User: How does a small protein grip a surface where greasy side chains lie among positively charged arginines and lysines? That is the problem at this site on the ribonuclease VapC.

The target sequence is MFIIETDVIYAVMKREDPLKSRARLILRKARKLYCSSATLVEVLSVLKALGEFESIAPKIGVLGNLPNIGFLPVTPEIADKAARIHLKKQLTFFDSFYAATALALDATLVSSDTAFEGVPGLKYMPISEYVSEVLGESIT

The starting minibinder is EDVMYKALVEMSRNGFITAENAVTLADWLYPEEEQEAVKKELIKAVKSSGLSKGSRKSRIKAYKKLFKALLAEQAAANQ

This is the structural model for those sequences.
Amino acid sequence: MFIIETDVIYAVMKREDPLKSRARLILRKARKLYCSSATLVEVLSVLKALGEFESIAPKIGVLGNLPNIGFLPVTPEIADKAARIHLKKQLTFFDSFYAATALALDATLVSSDTAFEGVPGLKYMPISEYVSEVLGESIT
Amino acid sequence: EDVMYKALVEMSRNGFITAENAVTLADWLYPEEEQEAVKKELIKAVKSSGLSKGSRKSRIKAYKKLFKALLAEQAAANQ
């Protein structure tokens, strides 16, 4: 079970992002992915902060048309675990939710952010490793 | 073989997504040099859709199952 987070989702929505081509490849080629619903909140929050909310927010629901992605709820149990991770200063606010979701489900979190390596018990996979080892695609 | 492209075409033909949403997915999933051709085909597929009145839930289930079948077919061909 693989969980992606905001860095993959937002990269395809941006005009330019160094992850954009790899994020596109992941979203096109993956058999089944999961994503925390907290990612939807983070994307909207970032768009609001950047003054881009009105242009992109009406499109957020289109993510539900991706046939290979399941969106996971933020339960009270997951929120409690995320708060503890964040209070220990292990991760930033939203990243704590992605780690908590992956821990609760014993899932592998796929991300470009190496901060996840420091979270005890978390299965973490860099995006480059997911592309090469799970998708069998070249990174060159 | 681009399994996602086939899935998006079939979703469009069966009225699961609007032309606007299909264009948005093409923007997100495909490189800029491919987008015009992909968008044109998806819009054409939406326009040719005779809307079946089957439930949205049953259509979604059908296309998720179709996507899994296309992935399995591609994996077999690569062996």
């Amino acid at each position: 079970m693989f969980i992606i987070e905001t860095d993959v989702i937002y990269a395809v929505m941006k005009r330019e992002d160094p992850l954009k081509s790899r994020a596109r490849l992941i979203l096109r080629k993956a058999r089944k992915l999961y994503c925390s619903s907290a990612t939807l909140v983070e994307v909207l929050s970032v768009l609001k902060a950047l003054g881009e909310f009105e242009s992109i927010a009406p499109k957020i629901g289109v993510l539900g048309n991706l046939p290979n992605i399941g969106f996971l709820p933020v339960t009270p149990e997951i929120a409690d675990k995320a708060a503890r991770i964040h209070l220990k200063k292990q991760l930033t606010f939203f990243d704590s939710f992605y780690a908590a979701t992956a821990l609760a489900l014993d899932a592998t979190l796929v991300s470009s952010d190496t901060a996840f390596e420091g979270v005890p018990g978390l299965k973490y996979m860099p995006i480059s490793e997911y592309v090469s080892e799970v998708l069998g695609e070249s990174i060159t | 073989e681009d399994v996602m492209y086939k899935a998006l075409v079939e979703m469009s033909r069966n009225g699961f997504i609007t032309a606007e949403n299909a264009v948005t997915l093409a923007d997100w999933l495909y490189p800029e040099e491919e987008q015009e051709a992909v968008k044109k085909e998806l819009i054409k597929a939406v326009k040719s859709s005779g809307l079946s009145k089957g439930s949205r839930k049953s259509r979604i289930k059908a296309y998720k199952k179709l996507f899994k079948a296309l992935l399995a077919e591609q994996a077999a061909a690569n062996q």

Model: It has to cover the nonpolar patches while leaving the charged groups water or polar partners. Every structure and outcome here comes from computation, not from the bench. Binder W28 starts against target V12, M13, K59, V62 and L63, while binder D2 and E32 form salt bridges with target R28 and R24. Each round alters the parent, the best design so far. Replaced residues are always the binder's, and the residues they touch are the target's.

User: Take N21->H/Y30->E/F67->L. N21 touches V62 and hydrogen-bonds to N65, Y30 meets R28 and makes a backbone hydrogen bond with R24, and F67 rests on P67 and N68. Is the predicted effect on affinity positive, negative or null?

Model: Strongly negative. The prediction finds no reliable placement for the binder. Losing two aromatic rings may matter, but the replacements cannot be separated.

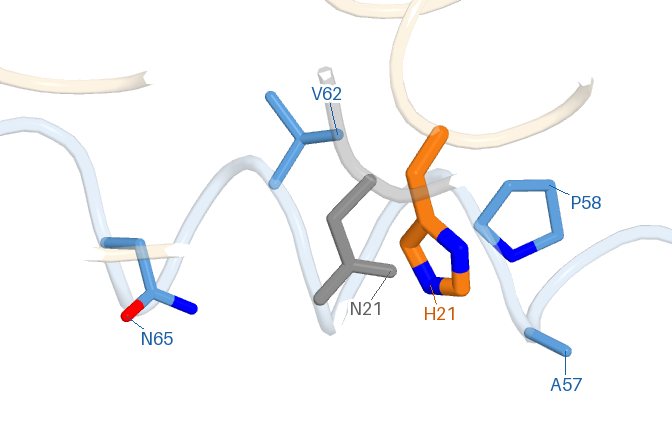
N21->H near target V62 and N65, with the old side chain gray, the new one orange and target residues blue. Each close-up shows one of several predicted models, with close polar atoms joined by dashes; a bond that most other predictions lack is treated as absent in the text.

User: In D27->S/L29->Y/F67->L, D27 has a backbone hydrogen bond with R24, L29 touches L27, R28 and L66, and F67 is as before. Claim: this variant is predicted to bind better than the parent. Agree?

Model: Disagree; it is predicted to be far worse, with no dependable binding geometry. Tyrosine may be too bulky for the leucine's space.

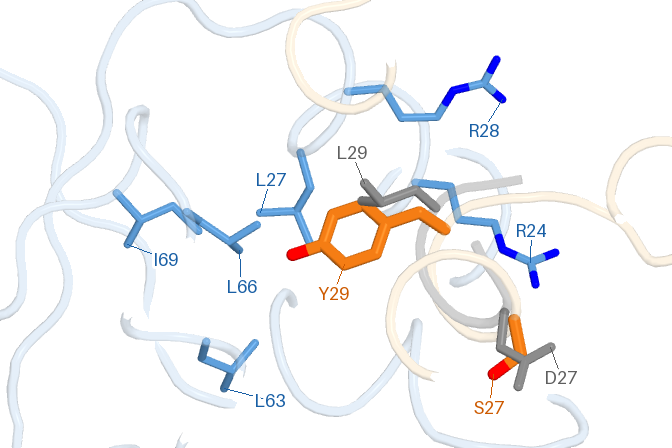
L29->Y and D27->S near target R24, L27, R28 and L66.

User: Y30->E/F67->E replaces the rings beside R28 and P67. Does the modelled binder hold on more or less avidly?

Model: Much less avidly, it seems, and its position is uncertain. Acid looks suited to a basic surface, but glutamate probably cannot supply a ring's broad contact.

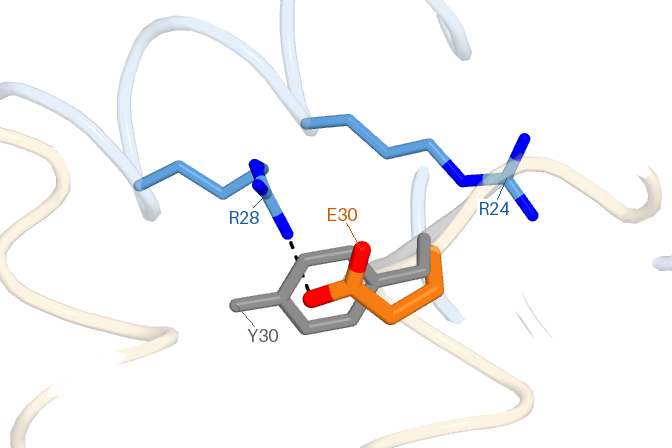
Y30->E beside target R24 and R28.

User: L29->V/Y30->W/F67->Y changes the leucine by L27, R28 and L66, plus those same rings. What is the predicted effect on affinity?

Model: About null, so the parent stays. V29 touches only R28, W30 keeps the tyrosine's contacts, and Y67 adds a hydrogen bond to the backbone of target A30. Binder E34 gains a bridge to R28, while binder W28 loses its bond to R24. Gains and losses may cancel.

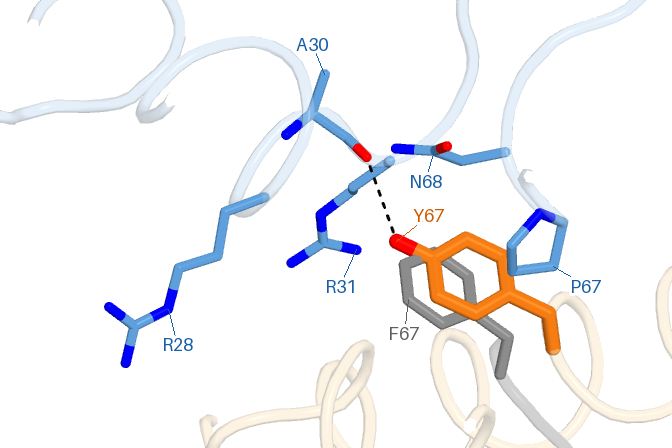
F67->Y near target A30, P67 and N68.

User: With L25->V/F67->N, L25 starts on V62 and L66, and F67 on P67 and N68. Is the variant a better binder in the predictions?

Model: No, it is predicted to be worse. V25 reaches only L66, N67 makes no lasting contact, and the binder shifts, losing its E32 bridge to R24. The smaller side chains probably cover less nonpolar surface.

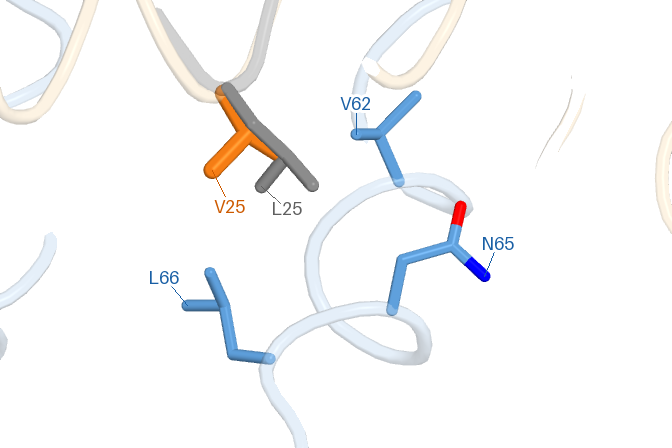
L25->V beside target V62, N65 and L66.

User: In E1->D/E32->F/K64->R, E1 grazes K29, E32 bridges to R24, and K64 brushes P67. More or less avid in the model?

Model: More avid, it seems, and this becomes the parent. D1 only grazes R28 and K29, while F32 and R64 make no stable contact. Binder V3 and M4 gain backbone-to-backbone hydrogen bonds with target R28, although binder F67 loses its contacts. Better seating of the first helix may explain the gain, but no single replacement can be credited.

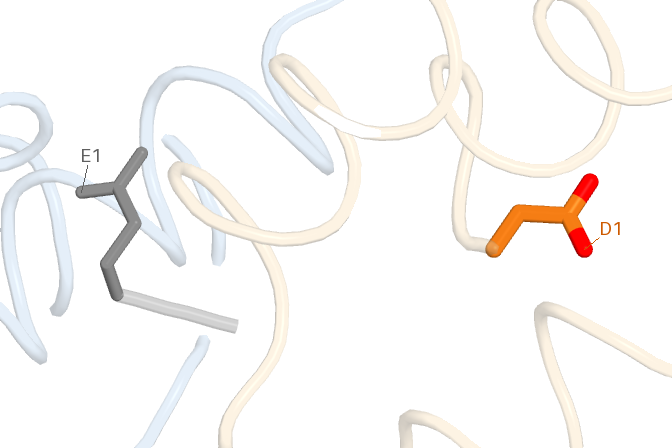
E1->D, with the old binder laid onto the new pose and no target residue close enough to draw.

User: For A7->Y/N21->S/Y30->F, A7 sits on P67, N21 on V62, and Y30 by R24 and R28. Is the computed effect on affinity positive, negative or null?

Model: Negative. Y7 and F30 keep the old contacts, but S21 hardly reaches V62, and binder V3 and M4 lose their backbone bonds to R28. A large residue at 7 may push the first helix out of place.

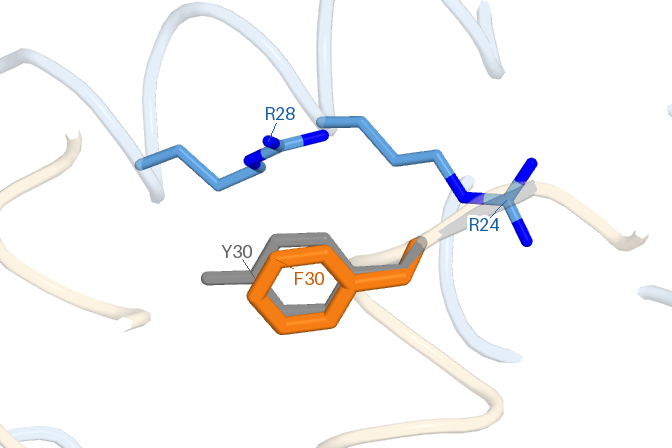
Y30->F beside target R24 and R28.

User: N21->F/W28->I replaces the asparagine on V62 and the tryptophan on V12, M13, K59, V62 and L63. Claim: predicted binding improves. Agree?

Model: Disagree; it is predicted to be far worse. F21 touches V62 and N65, while I28 loses M13 but keeps the rest. Isoleucine probably fills that space less fully than the broad indole, though F21 may share the blame.

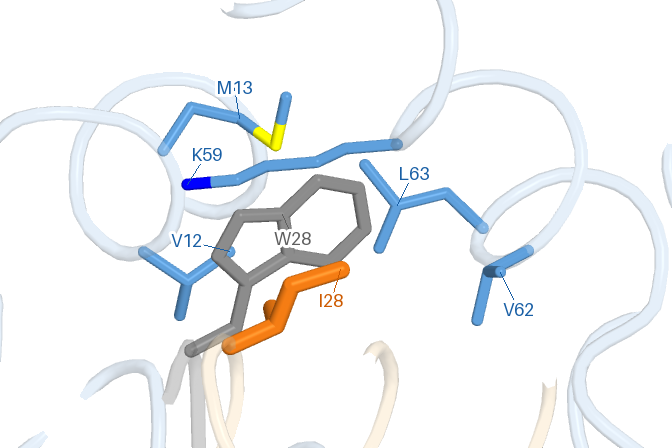
W28->I among target V12, M13, K59, V62 and L63.

User: In Y30->Q/E34->W, Y30 lies by R24 and R28, and E34 bridges to R28 in this parent. Is modelled binding more or less avid?

Model: Far less avid, with no trustworthy arrangement of the complex. Removing both a ring and a countercharge from target R28 is a plausible cause.

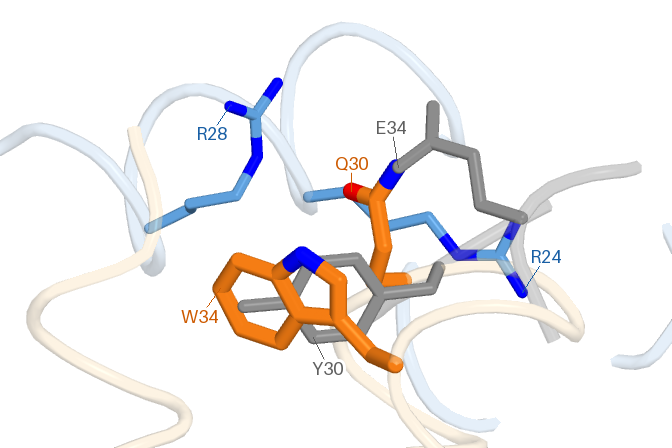
Y30->Q and E34->W near target R24 and R28.

User: Consider M4->K/D27->G/L29->D. M4 touches R28, L66 and P67 and bonds to the R28 backbone. D27 bridges to R15 and bonds to R24, and L29 touches L27 and R28. Which way does predicted affinity move?

Model: Sharply down, and the binder finds no convincing position. Two nonpolar contacts become charged, which likely makes burial costly, and glycine may weaken the second helix.

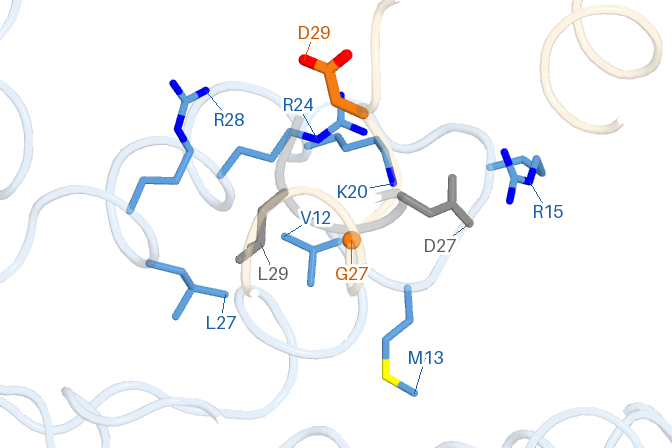
L29->D and D27->G near target R15, R24, L27 and R28, with the variant laid onto the earlier design's pose.

User: In A7->L/P31->F/E34->R, A7 touches P67, P31 skims R24 and R28, and E34 pairs with R28. Would you agree that predicted binding beats the parent's?

Model: No; it is predicted to be far worse, and the docking is unresolved. Arginine at 34 may repel target R28, and losing proline may alter the binder's loop.

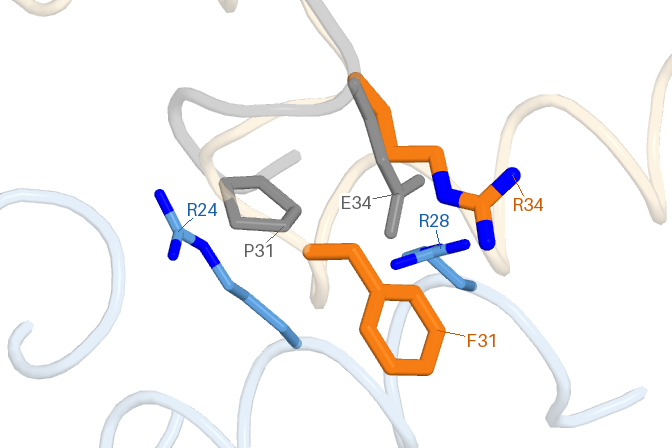
P31->F and E34->R near target R24 and R28, with the variant laid onto the earlier design's pose.

User: D2->E/E34->Q changes two acids that bridge to R28. Is the binder expected to bind more or less avidly?

Model: Less avidly, it seems. Neither new residue holds a contact, and binder V3 loses its backbone bond to R28. Losing both salt bridges is the likely cost.

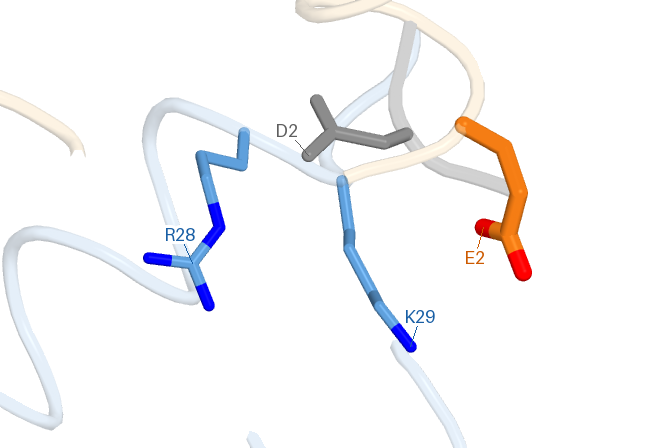
D2->E near target R28 and K29.

User: For V3->L/I17->V/N21->K, V3 bonds to the R28 backbone, I17 touches N65, and N21 touches V62. Is the predicted effect positive, negative or null?

Model: Negative. V17 and K21 keep those contacts, but L3 only brushes R28 and R31. Binder M4 also loses its R28 backbone bond and its L66 contact, suggesting a looser first helix.

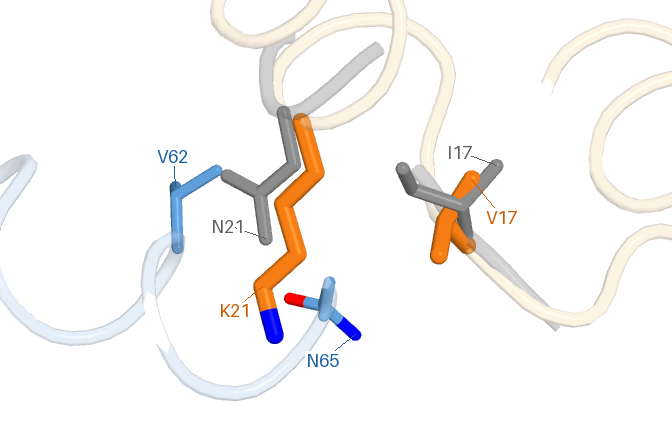
N21->K and I17->V near target V62 and N65.

User: In D1->W/D2->Q/I17->T, D1 grazes R28 and K29, D2 bridges to R28, and I17 lies on N65. Claim: the model favors this variant. Agree?

Model: Disagree; predicted binding is far worse. W1 finds no firm partner, Q2 touches K29 instead, and T17 hydrogen-bonds to N65. That bond apparently cannot offset the lost salt bridge and two acids removed near basic residues.

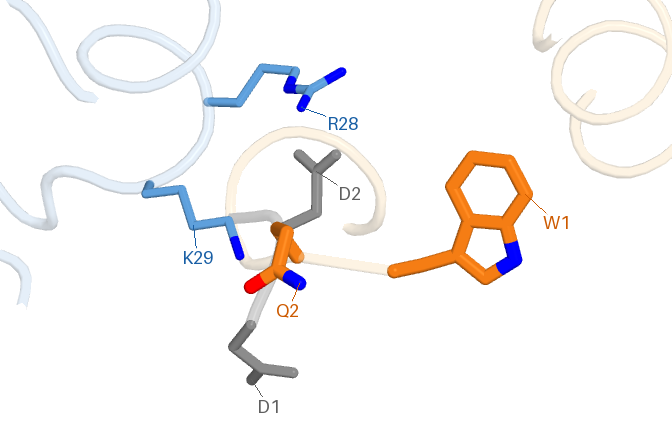
D2->Q and D1->W near target R28 and K29.

User: A7->F/E34->Y replaces the alanine on P67 and the glutamate paired with R28. More or less avid, by prediction?

Model: Less avid. F7 still touches P67, but Y34 has no stable partner. The binder shifts, its V3 and M4 lose their backbone bonds to R28, and its R64 nears the like-charged target K32. As with tyrosine, bulk at 7 may unseat the helix, though the lost bridge could also matter.

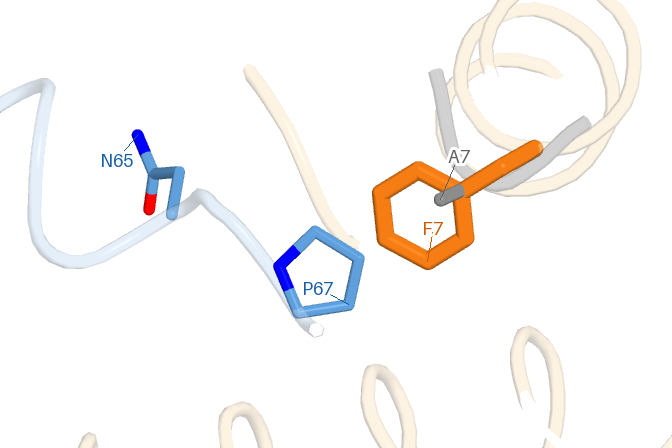
A7->F beside target N65 and P67.

User: In M11->S/W28->F, M11 just reaches N65, and W28 spans the patch from V12 to L63. What is the computed effect on affinity?

Model: Negative. S11 loses touch, and F28 keeps M13, K59 and V62 but misses V12 and L63. A single ring seems too small to cover this patch.

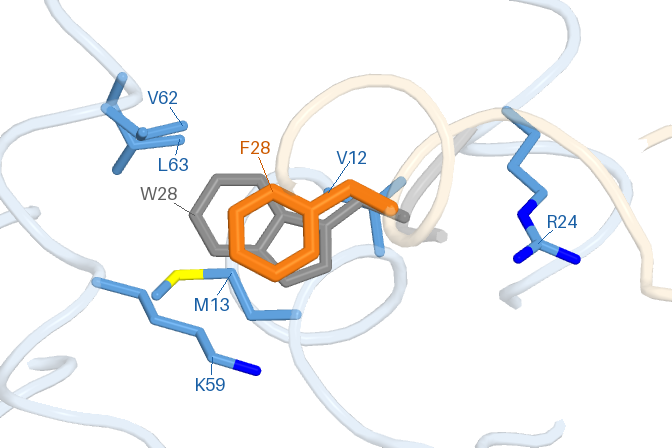
W28->F among target V12, M13, K59, V62 and L63.

User: With D2->E/V3->I, D2 starts bridged to R28, and V3 bonded to its backbone. Is this a better predicted binder?

Model: No, it comes out worse in the prediction. E2 keeps the salt bridge this time, but I3 touches R31 and loses the backbone bond. As with leucine, a larger residue at 3 may disturb that close approach.

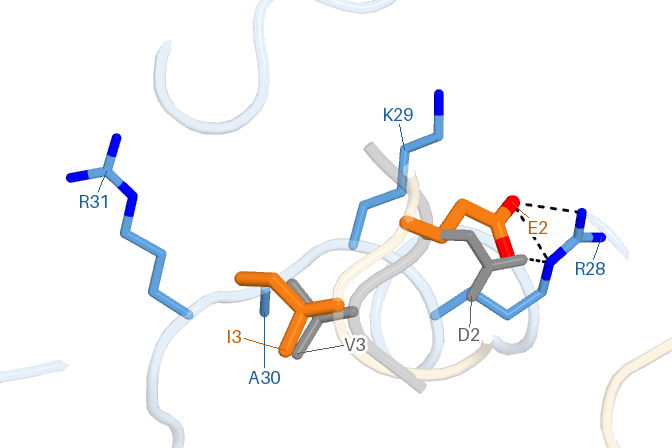
V3->I and D2->E near target R28, K29 and R31.

User: In M4->I/F16->K, M4 touches R28, L66 and P67 and bonds to the R28 backbone, while F16 grazes N65. Is modelled binding more or less avid?

Model: More avid, it seems, and this becomes the parent. I4 keeps R28 and P67 but loses L66 and the backbone bond, and K16 still only grazes N65. Binder V3 gains contact with N68, and binder L29 a backbone bond with R28. These contacts do not clearly explain the gain, and neither replacement is tested alone.

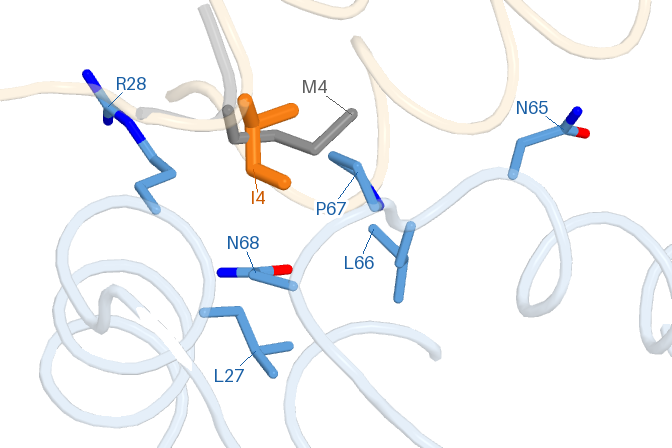
M4->I near target R28, L66 and P67.

User: Which design is best overall?

Model: The one carrying E1->D/M4->I/F16->K/E32->F/K64->R, predicted to bind far better than the start, with a confidently modelled interface.

Its sequence is DDVIYKALVEMSRNGKITAENAVTLADWLYPFEEQEAVKKELIKAVKSSGLSKGSRKSRIKAYRKLFKALLAEQAAANQ

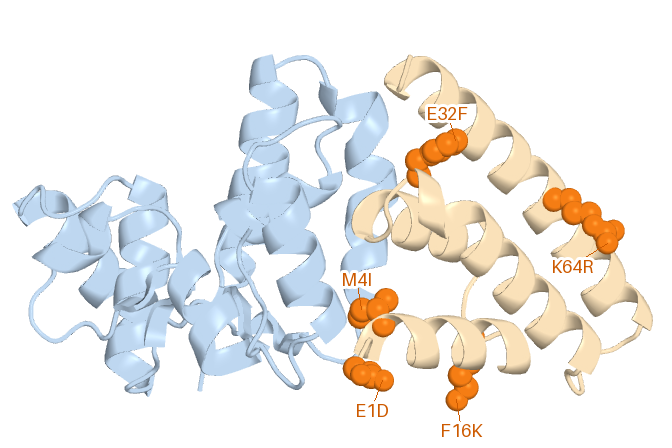
The final complex, with the target pale blue, the binder pale orange and side chains that differ from the start as orange spheres.

User: What does this target want from a binder?

Model: The predictions favor a nonpolar core on the binder's second helix: tryptophan at 28 across target V12, M13, K59, V62 and L63, flanked by leucines at 25 and 29. They also favor surrounding target R28 with acids at binder positions 2 and 34, an aromatic ring at 30, and a backbone hydrogen bond from valine at 3. Near target P67, isoleucine at 4 and a small alanine at 7 suit the first helix.

They disfavor shrinking binder W28, enlarging positions 3 or 7, putting charges at 4 or 29, replacing the ring at 30 with a polar chain, and removing the acids beside target R28. Since the replacements always come in groups, each preference is an inference.